The target is the prophage integrase IntA from Thiothrix winogradskyi.

Target sequence: MSLTDVQVRNVKPKDKDYKLSDGKGLFLLVKMNDSKLWRFNYHFQKKEKSLSVGAYSEVSLKMARQKRDEARRLLDEGKDPSLEKRLKKQLNARGRSQLS

Starting antibody Fv, with VH and VL each numbered sequentially: VH: QVQLVQSGAEVKKPGSSVKVSCKASGGTIDTHSIGWVRQAPGQGLEWVGSVFSILDLINYARKFQGRVTITADKSSNIAYMELTSLRFEDTAVYYCARGDPVLSREGGGVFAANMDVWGQGTTVTVSS VL: QSALTQPPSASGSPGQSVTISCTGTYNNIGDDSEVSWYQQHAGKVPKLMIFEDSYRPSGVPDRFSGSKSGNTASLTVSGLQAEDEADYYCSSIDTSLNALVFGGGTKLTVL

In silico complex, binder last:
Amino acid sequence: MSLTDVQVRNVKPKDKDYKLSDGKGLFLLVKMNDSKLWRFNYHFQKKEKSLSVGAYSEVSLKMARQKRDEARRLLDEGKDPSLEKRLKKQLNARGRSQLS
Amino acid sequence: QVQLVQSGAEVKKPGSSVKVSCKASGGTIDTHSIGWVRQAPGQGLEWVGSVFSILDLINYARKFQGRVTITADKSSNIAYMELTSLRFEDTAVYYCARGDPVLSREGGGVFAANMDVWGQGTTVTVSS
Amino acid sequence: QSALTQPPSASGSPGQSVTISCTGTYNNIGDDSEVSWYQQHAGKVPKLMIFEDSYRPSGVPDRFSGSKSGNTASLTVSGLQAEDEADYYCSSIDTSLNALVFGGGTKLTVL
């Protein structure tokens, strides 16, 4: 059973942080300060890991699912999605430095 | 290290009620879903219902609708399952288990998925 | 009747592989609902072995693997050991029943 857009939009902060699962490792972290953060939990080489996917509503439910599915494809290829995100960020920073 | 500790075994007569408690230690239960699962002698696992207390969400298996009440007390960190109008076929071990909250689209209910922490079980025997 | 169908028994010799099937419907496994697997030794509480179709919780040996295709999920136990003798249950959410459902269980015997 997965989340709906209405559920994501309407959930409210409480006196503790809490998580709402969308399935396949994706969940919405609802923080006490009303931040709603998409996270992807996964296992890689016997370690539990978590990937930050982005904040709602800048990252929609559909976009979060797309990013989760991309991360899962990397896992199927034997790659760590967190490392791949870090490498991509480093490559983009190097590209900007080279252009300027 | 979250642990779930359940209340002790109960012997009940048909038509009576039982209330089983499930206390968490080493963590809180209000930010997780608690599922209740029973197992009759020699039988498989059967879902009874679930609660996600931080959002005040509850869901019951239809078989138990009208006879079961599942609650949670955030301040004491205890969940409860009460089953009324007991029958002989309600004789079972009743487990509570912590899982991931999954919201139902219909009725504003909840499930406990991926139950990774289980209580020790509470044997309820219904006999005359 | 369970909404998820498992064989009532399975067996294998030490070191072999055994696969336990769990067949559902378009209202549960076939609706992309995720499958969990639980192991229960006689007289013990259930233990989560597989979640989200194929992931292992910390502490579960990698000789336990899960897969899903269409309406059927499978648990494979490779390198069978005596301690693998137990009952195994699949579980999924069924949207038509609005319920968490379990398979009827499979008794795995290690010969």

Every structure and binding outcome described here comes from prediction, and none has been measured.

The first mutant changes VH leucine 103 to phenylalanine, and the modelled interface deteriorates sharply. In the parent sequence, this CDR-H3 leucine nestles against Leu3, Gln7 and Leu20 of the target. Phenylalanine is also hydrophobic, but its broad, rigid ring may not fit the same space, and the antibody can no longer be placed reliably on the target.

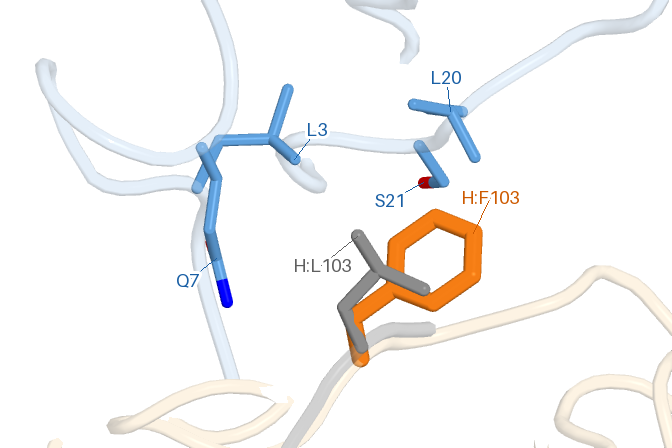
VH leucine 103 to phenylalanine, overlaid on the parent pose, with the old side chain gray, the new one orange and target Leu3, Gln7, Leu20 and Ser21 blue. In every panel, a dashed line is a polar contact in that particular model; a bond that most other predictions lack is treated as absent in the text.

Changing VH leucine 103 to threonine also makes the modelled interface deteriorate severely, leaving no dependable binding geometry. Threonine is shorter and carries a hydroxyl group, so it probably covers the nonpolar side chains of target Leu3 and Leu20 poorly.

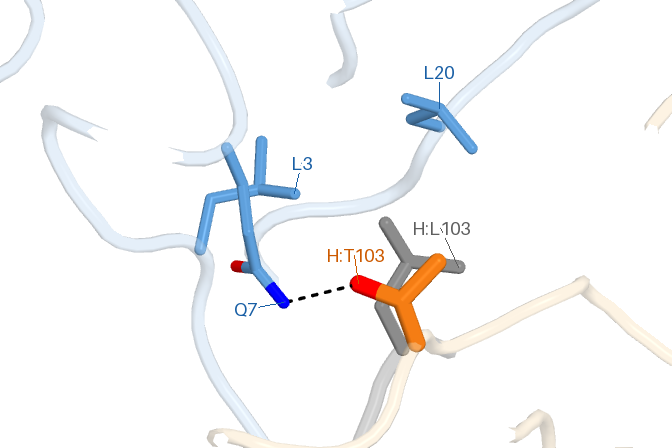
VH leucine 103 to threonine, beside target Leu3, Gln7 and Leu20.

With VH leucine 103 to glycine, the modelled interface again deteriorates greatly. Glycine removes the side chain that meets target Leu3, Gln7 and Leu20, and it also gives the loop more freedom. Either effect could explain why the prediction finds no convincing arrangement. Leucine stays.

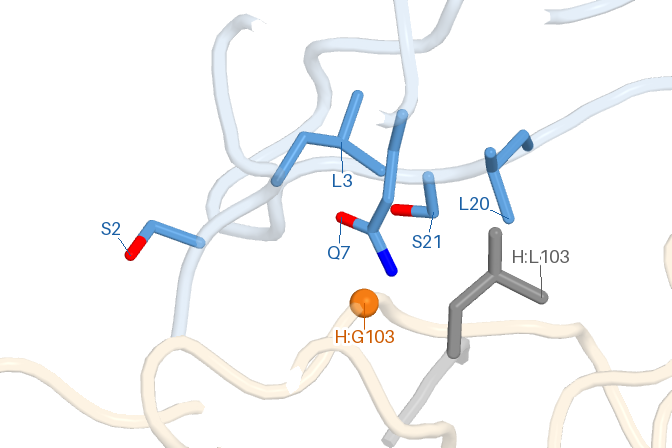
VH leucine 103 to glycine, with target Leu3, Gln7 and Leu20 among the residues drawn.

In CDR-H2, the change of VH leucine 55 to proline causes a large deterioration of the modelled interface. The leucine lies against target Lys14 and Tyr18, whose carbon chain and ring both offer nonpolar surface. Proline has less reach and restricts the backbone, which may distort the loop, although the mutant's placement is too uncertain to show this.

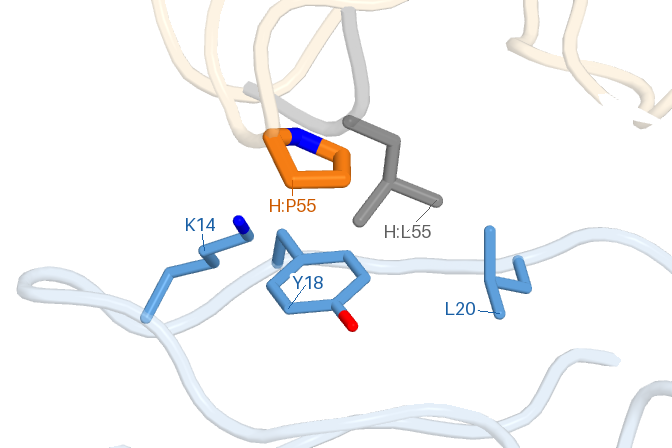
VH leucine 55 to proline, near target Lys14, Tyr18 and Leu20.

In CDR-L2, changing VL tyrosine 55 to glycine leaves the modelled interface about the same. The tyrosine forms a hydrogen bond with target Arg72, whereas glycine makes no lasting contact. That bond therefore seems to contribute little, a reminder that a visible contact need not be a valuable one. The parent sequence is retained.

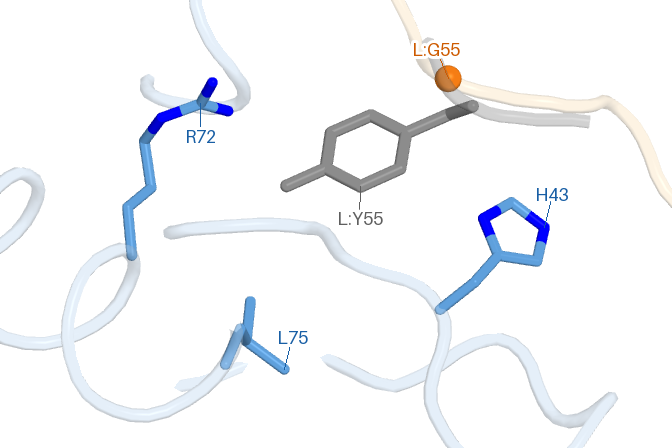
VL tyrosine 55 to glycine, with target His43, Arg72 and Leu75.

The next mutant takes VL serine 58 to glutamine, and the modelled interface holds steady. Neither residue engages the target consistently from this CDR-L2 position, so exchanging one polar side chain for a longer one presumably has little to act on. Serine is kept.

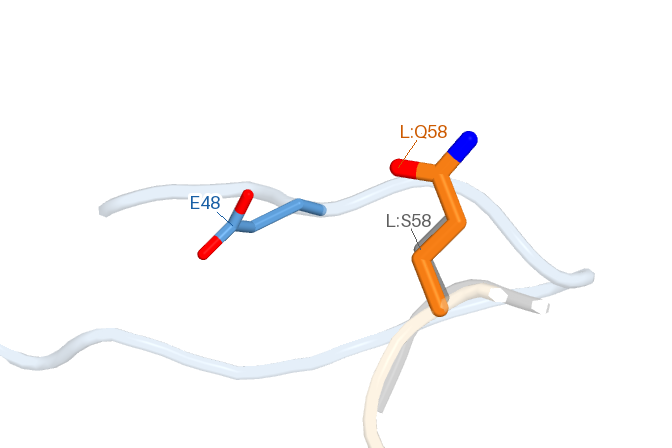
VL serine 58 to glutamine, shown with target Glu48.

Back in CDR-H3, VH valine 102 to threonine makes the modelled interface deteriorate steeply. Valine rests against target Met1, while the mutant has no trustworthy bound position. The two side chains have nearly the same shape, with a hydroxyl in threonine replacing a methyl in valine. Added polarity beside the hydrophobic methionine is thus the likely cause.

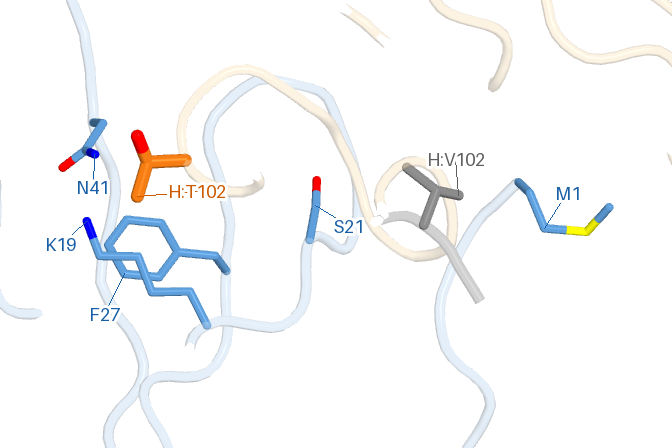
VH valine 102 to threonine, overlaid on the parent pose near target Met1, Ser21 and Phe27.

When the change is VH leucine 103 to isoleucine, the modelled interface deteriorates drastically, and the docking again becomes uncertain. Isoleucine matches leucine in size and hydrophobicity but branches closer to the backbone. Taken with the phenylalanine, threonine and glycine mutants, this suggests that the surface formed by target Leu3, Gln7 and Leu20 selects for the particular shape of leucine.

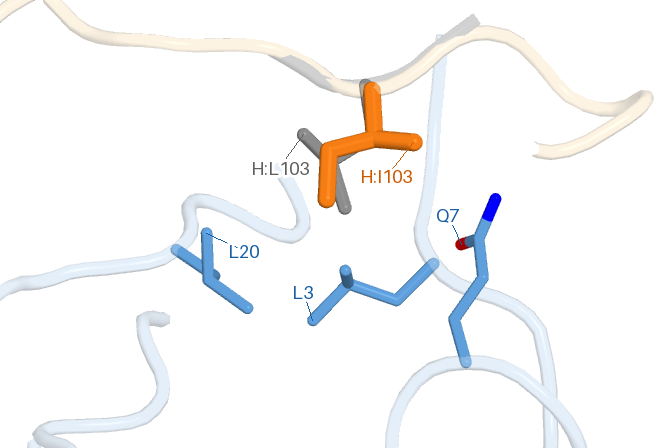
VH leucine 103 to isoleucine, beside target Leu3, Gln7 and Leu20.

Changing VL tyrosine 55 to arginine improves the modelled interface. In place of the hydrogen bond to target Arg72, the arginine bonds to the backbone of target Asn41, lies along Tyr42 and forms a salt bridge with Glu48. Its length and positive charge appear to reach partners that tyrosine does not use, outweighing a lost contact between VL Phe51 and target His43. This mutant becomes the parent sequence.

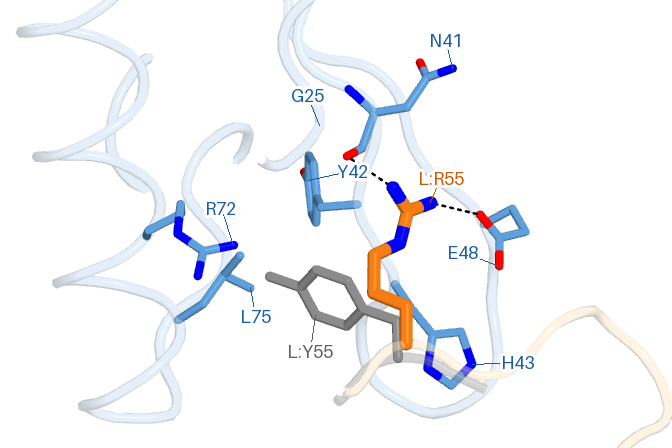
VL tyrosine 55 to arginine, among target Asn41, Tyr42, His43, Glu48 and Arg72.

On this background, VH valine 102 to isoleucine leaves the modelled interface essentially unchanged. Isoleucine touches target Met1 just as valine does. Both are nonpolar and branch at the beta carbon, and the extra carbon seems to be tolerated without finding a new partner. The parent sequence keeps valine.

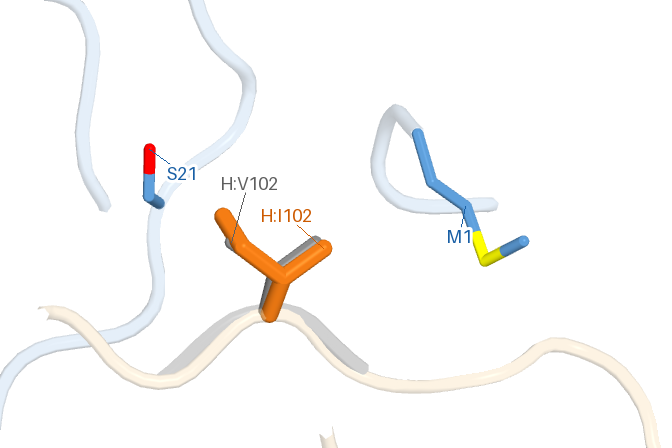
VH valine 102 to isoleucine, with target Met1 and Ser21.

With VL glutamate 52 to lysine, in CDR-L2, the modelled interface deteriorates badly. The glutamate sits against target Lys24 and hydrogen-bonds to the backbone of Gly25. A lysine side chain cannot accept such a bond and would bring positive charge next to the target's own lysine. This plausibly explains why no well-defined complex is predicted.

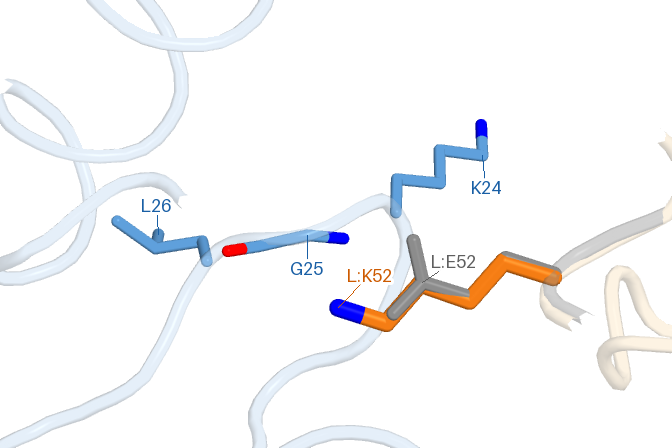
VL glutamate 52 to lysine, overlaid on the parent pose beside target Lys24, Gly25 and Leu26.

The CDR-H2 change of VH isoleucine 54 to valine produces a large deterioration in the modelled interface. Isoleucine spans target Lys14, Lys16 and Tyr18. Valine still meets Lys14 and Tyr18 but no longer reaches Lys16, and VH Thr31 loses its contact with that same target lysine. The missing carbon may therefore help to hold Lys16 against the antibody. Isoleucine is retained.

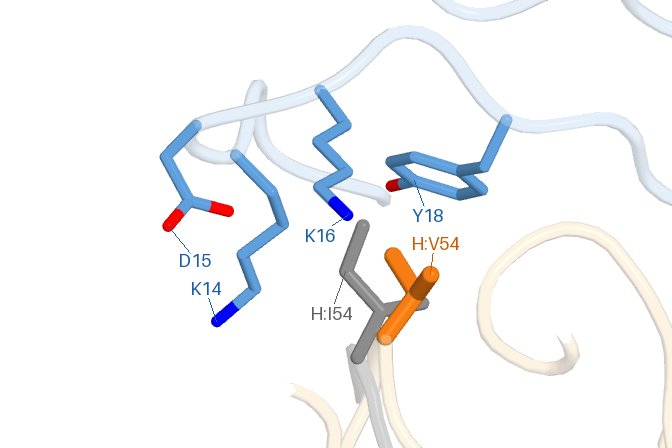
VH isoleucine 54 to valine, near target Lys14, Asp15, Lys16 and Tyr18.

After a change of VH valine 102 to leucine, the modelled interface deteriorates severely. The mutant cannot be positioned with confidence, so the fate of the contact with target Met1 is unclear. Since isoleucine is tolerated here while threonine and leucine are not, the position appears to need both a nonpolar side chain and beta branching. Its neighbor, VH position 103, shows the opposite preference between leucine and isoleucine.

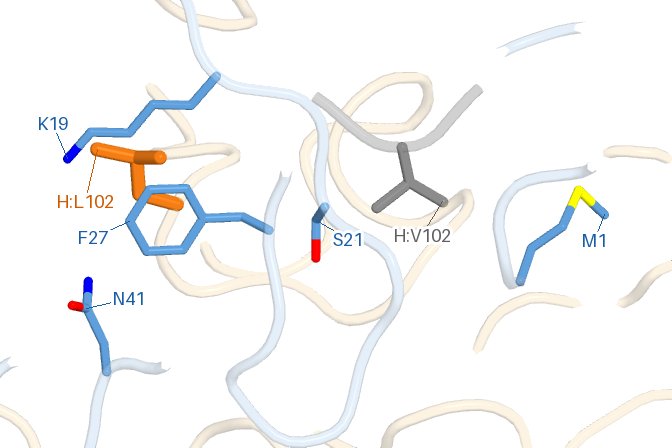
VH valine 102 to leucine, overlaid on the parent pose near target Met1, Ser21 and Phe27.

Further along CDR-H3, VH alanine 113 to arginine improves the modelled interface. Alanine has no regular partner on the target, but the much longer arginine forms a hydrogen bond with target Ser21. VL Glu34 meanwhile ceases to lean on target Lys24, a loss that the new polar contact apparently more than repays. VH Arg113 joins VL Arg55 in the parent sequence.

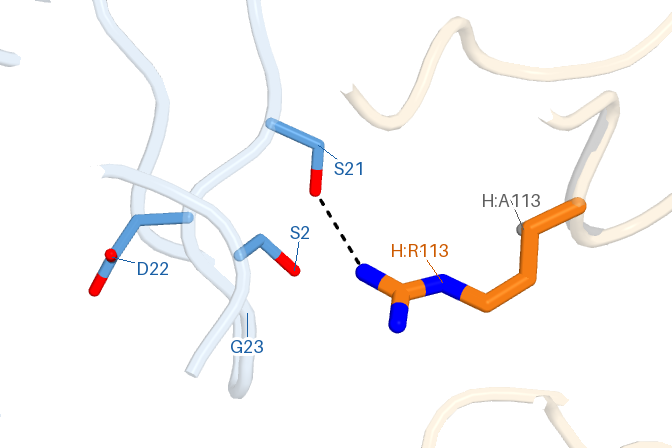
VH alanine 113 to arginine, with target Ser2, Ser21, Asp22 and Gly23.

In the same loop, VH arginine 105 to lysine makes little difference to the modelled interface. Arginine lies against target Met1 and Thr4, while lysine keeps only the contact with Met1. Both offer a long carbon chain with a charged tip, which seems sufficient here. The change is not carried forward.

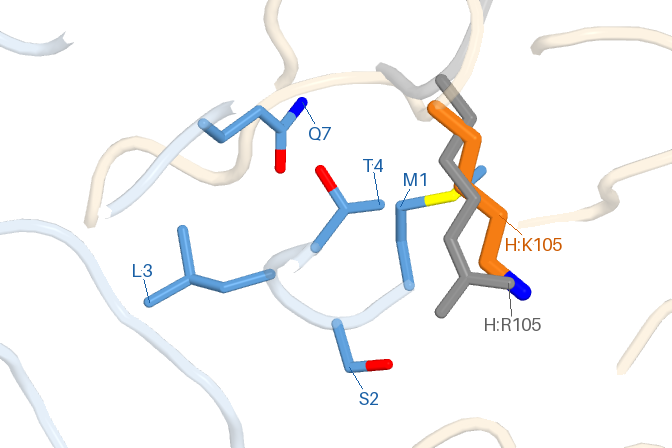
VH arginine 105 to lysine, beside target Met1, Ser2 and Thr4.

When a mutant returns VL arginine 55 to tyrosine, the modelled interface deteriorates. The hydrogen bond to target Arg72 reappears, at the cost of the interactions with target Asn41, Tyr42 and Glu48. Arginine's predicted advantage thus persists with VH Arg113 present, and it remains in the parent sequence.

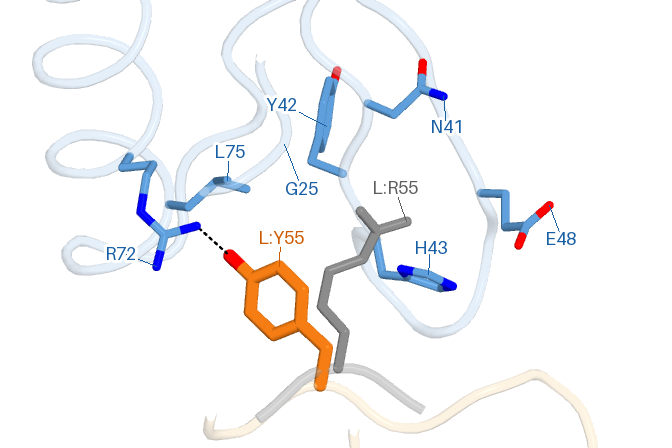
VL arginine 55 to tyrosine, among target Asn41, Tyr42, His43, Glu48 and Arg72.

Changing VH proline 101 to alanine, in CDR-H3, improves the modelled interface greatly. Both residues form a main-chain hydrogen bond with the backbone of target Ser21. The new contact arises next door, where VH Asp100 now settles against target Phe27. Removing the proline ring may let the loop lie more comfortably on the target, though the contacts alone do not account for so large a gain. The parent sequence takes on the alanine.

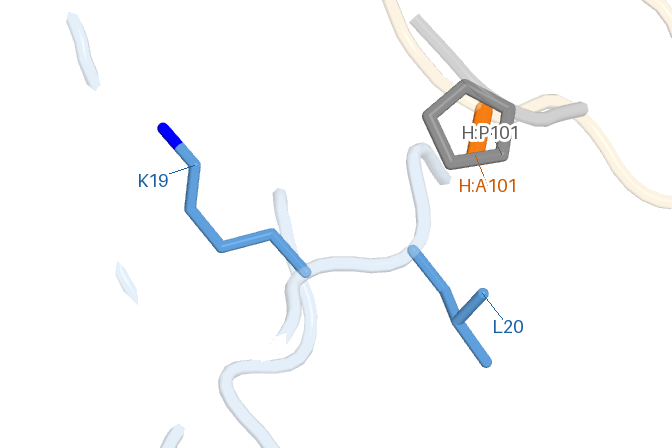
VH proline 101 to alanine, shown with target Lys19 and Leu20.

With VH isoleucine 54 to phenylalanine, the modelled interface deteriorates. The ring still meets target Lys14, Lys16 and Tyr18, but VH Asp30 no longer presses against Lys16, and VH Arg105 loses its hydrogen bonding to target Ser2. The extra bulk may shift the antibody enough to disturb other loops. The penalty is smaller than with valine, yet isoleucine appears to fit better than either and is kept.

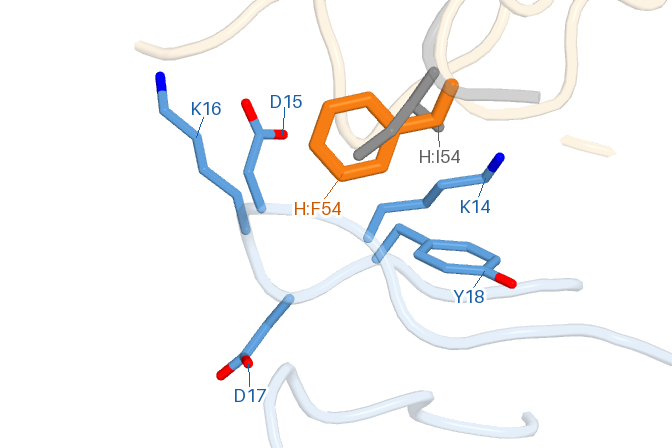
VH isoleucine 54 to phenylalanine, near target Lys14, Lys16 and Tyr18.

The best design combines VL tyrosine 55 to arginine, VH alanine 113 to arginine and VH proline 101 to alanine. Its modelled interface is greatly improved over the start and is predicted with confidence.

Final sequence: VH: QVQLVQSGAEVKKPGSSVKVSCKASGGTIDTHSIGWVRQAPGQGLEWVGSVFSILDLINYARKFQGRVTITADKSSNIAYMELTSLRFEDTAVYYCARGDAVLSREGGGVFARNMDVWGQGTTVTVSS VL: QSALTQPPSASGSPGQSVTISCTGTYNNIGDDSEVSWYQQHAGKVPKLMIFEDSRRPSGVPDRFSGSKSGNTASLTVSGLQAEDEADYYCSSIDTSLNALVFGGGTKLTVL

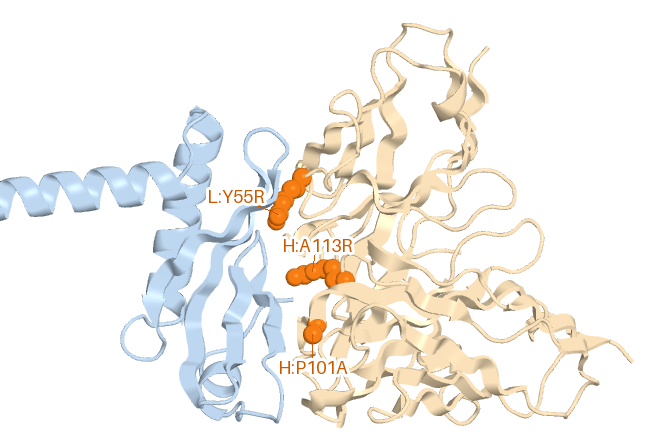
The whole final complex, with the target pale blue, the antibody pale orange and the side chains that differ from the start as orange spheres.

Against this target, the predictions favor closely fitted hydrophobic side chains in the VH loops. Position 103 needs leucine against target Leu3, Gln7 and Leu20, while position 102 takes valine or isoleucine against target Met1, which VH Phe111 and VL Ile93 also touch. Arginine or lysine serves at VH position 105. In CDR-H2, VH Phe52, Ile54 and Leu55 gather around target Tyr18, with Ile54 extending across target Lys14 and Lys16.

Around these nonpolar contacts, the models favor complementary charges and hydrogen bonds. VH Asp30 pairs with target Lys16, and VL Asp32, Glu34 and Glu52 engage the target stretch from Gly23 to Gly25. Target Ser21 is met by arginine at VH position 113 and by the backbone at VH position 101, where alanine is much preferred to proline. Arginine suits VL position 55, beside target Asn41 and Tyr42. In the final model it hydrogen-bonds to target His43 and lacks the salt bridge to Glu48, so its value probably does not rest on that charge pair alone.

The predictions argue against proline at VH position 55 or 101, a polar side chain at VH position 102 and a positive charge at VL position 52. They also warn against treating hydrophobic residues as interchangeable at VH positions 54, 102 and 103, where a missing carbon or a shifted branch can be enough to undo the modelled fit.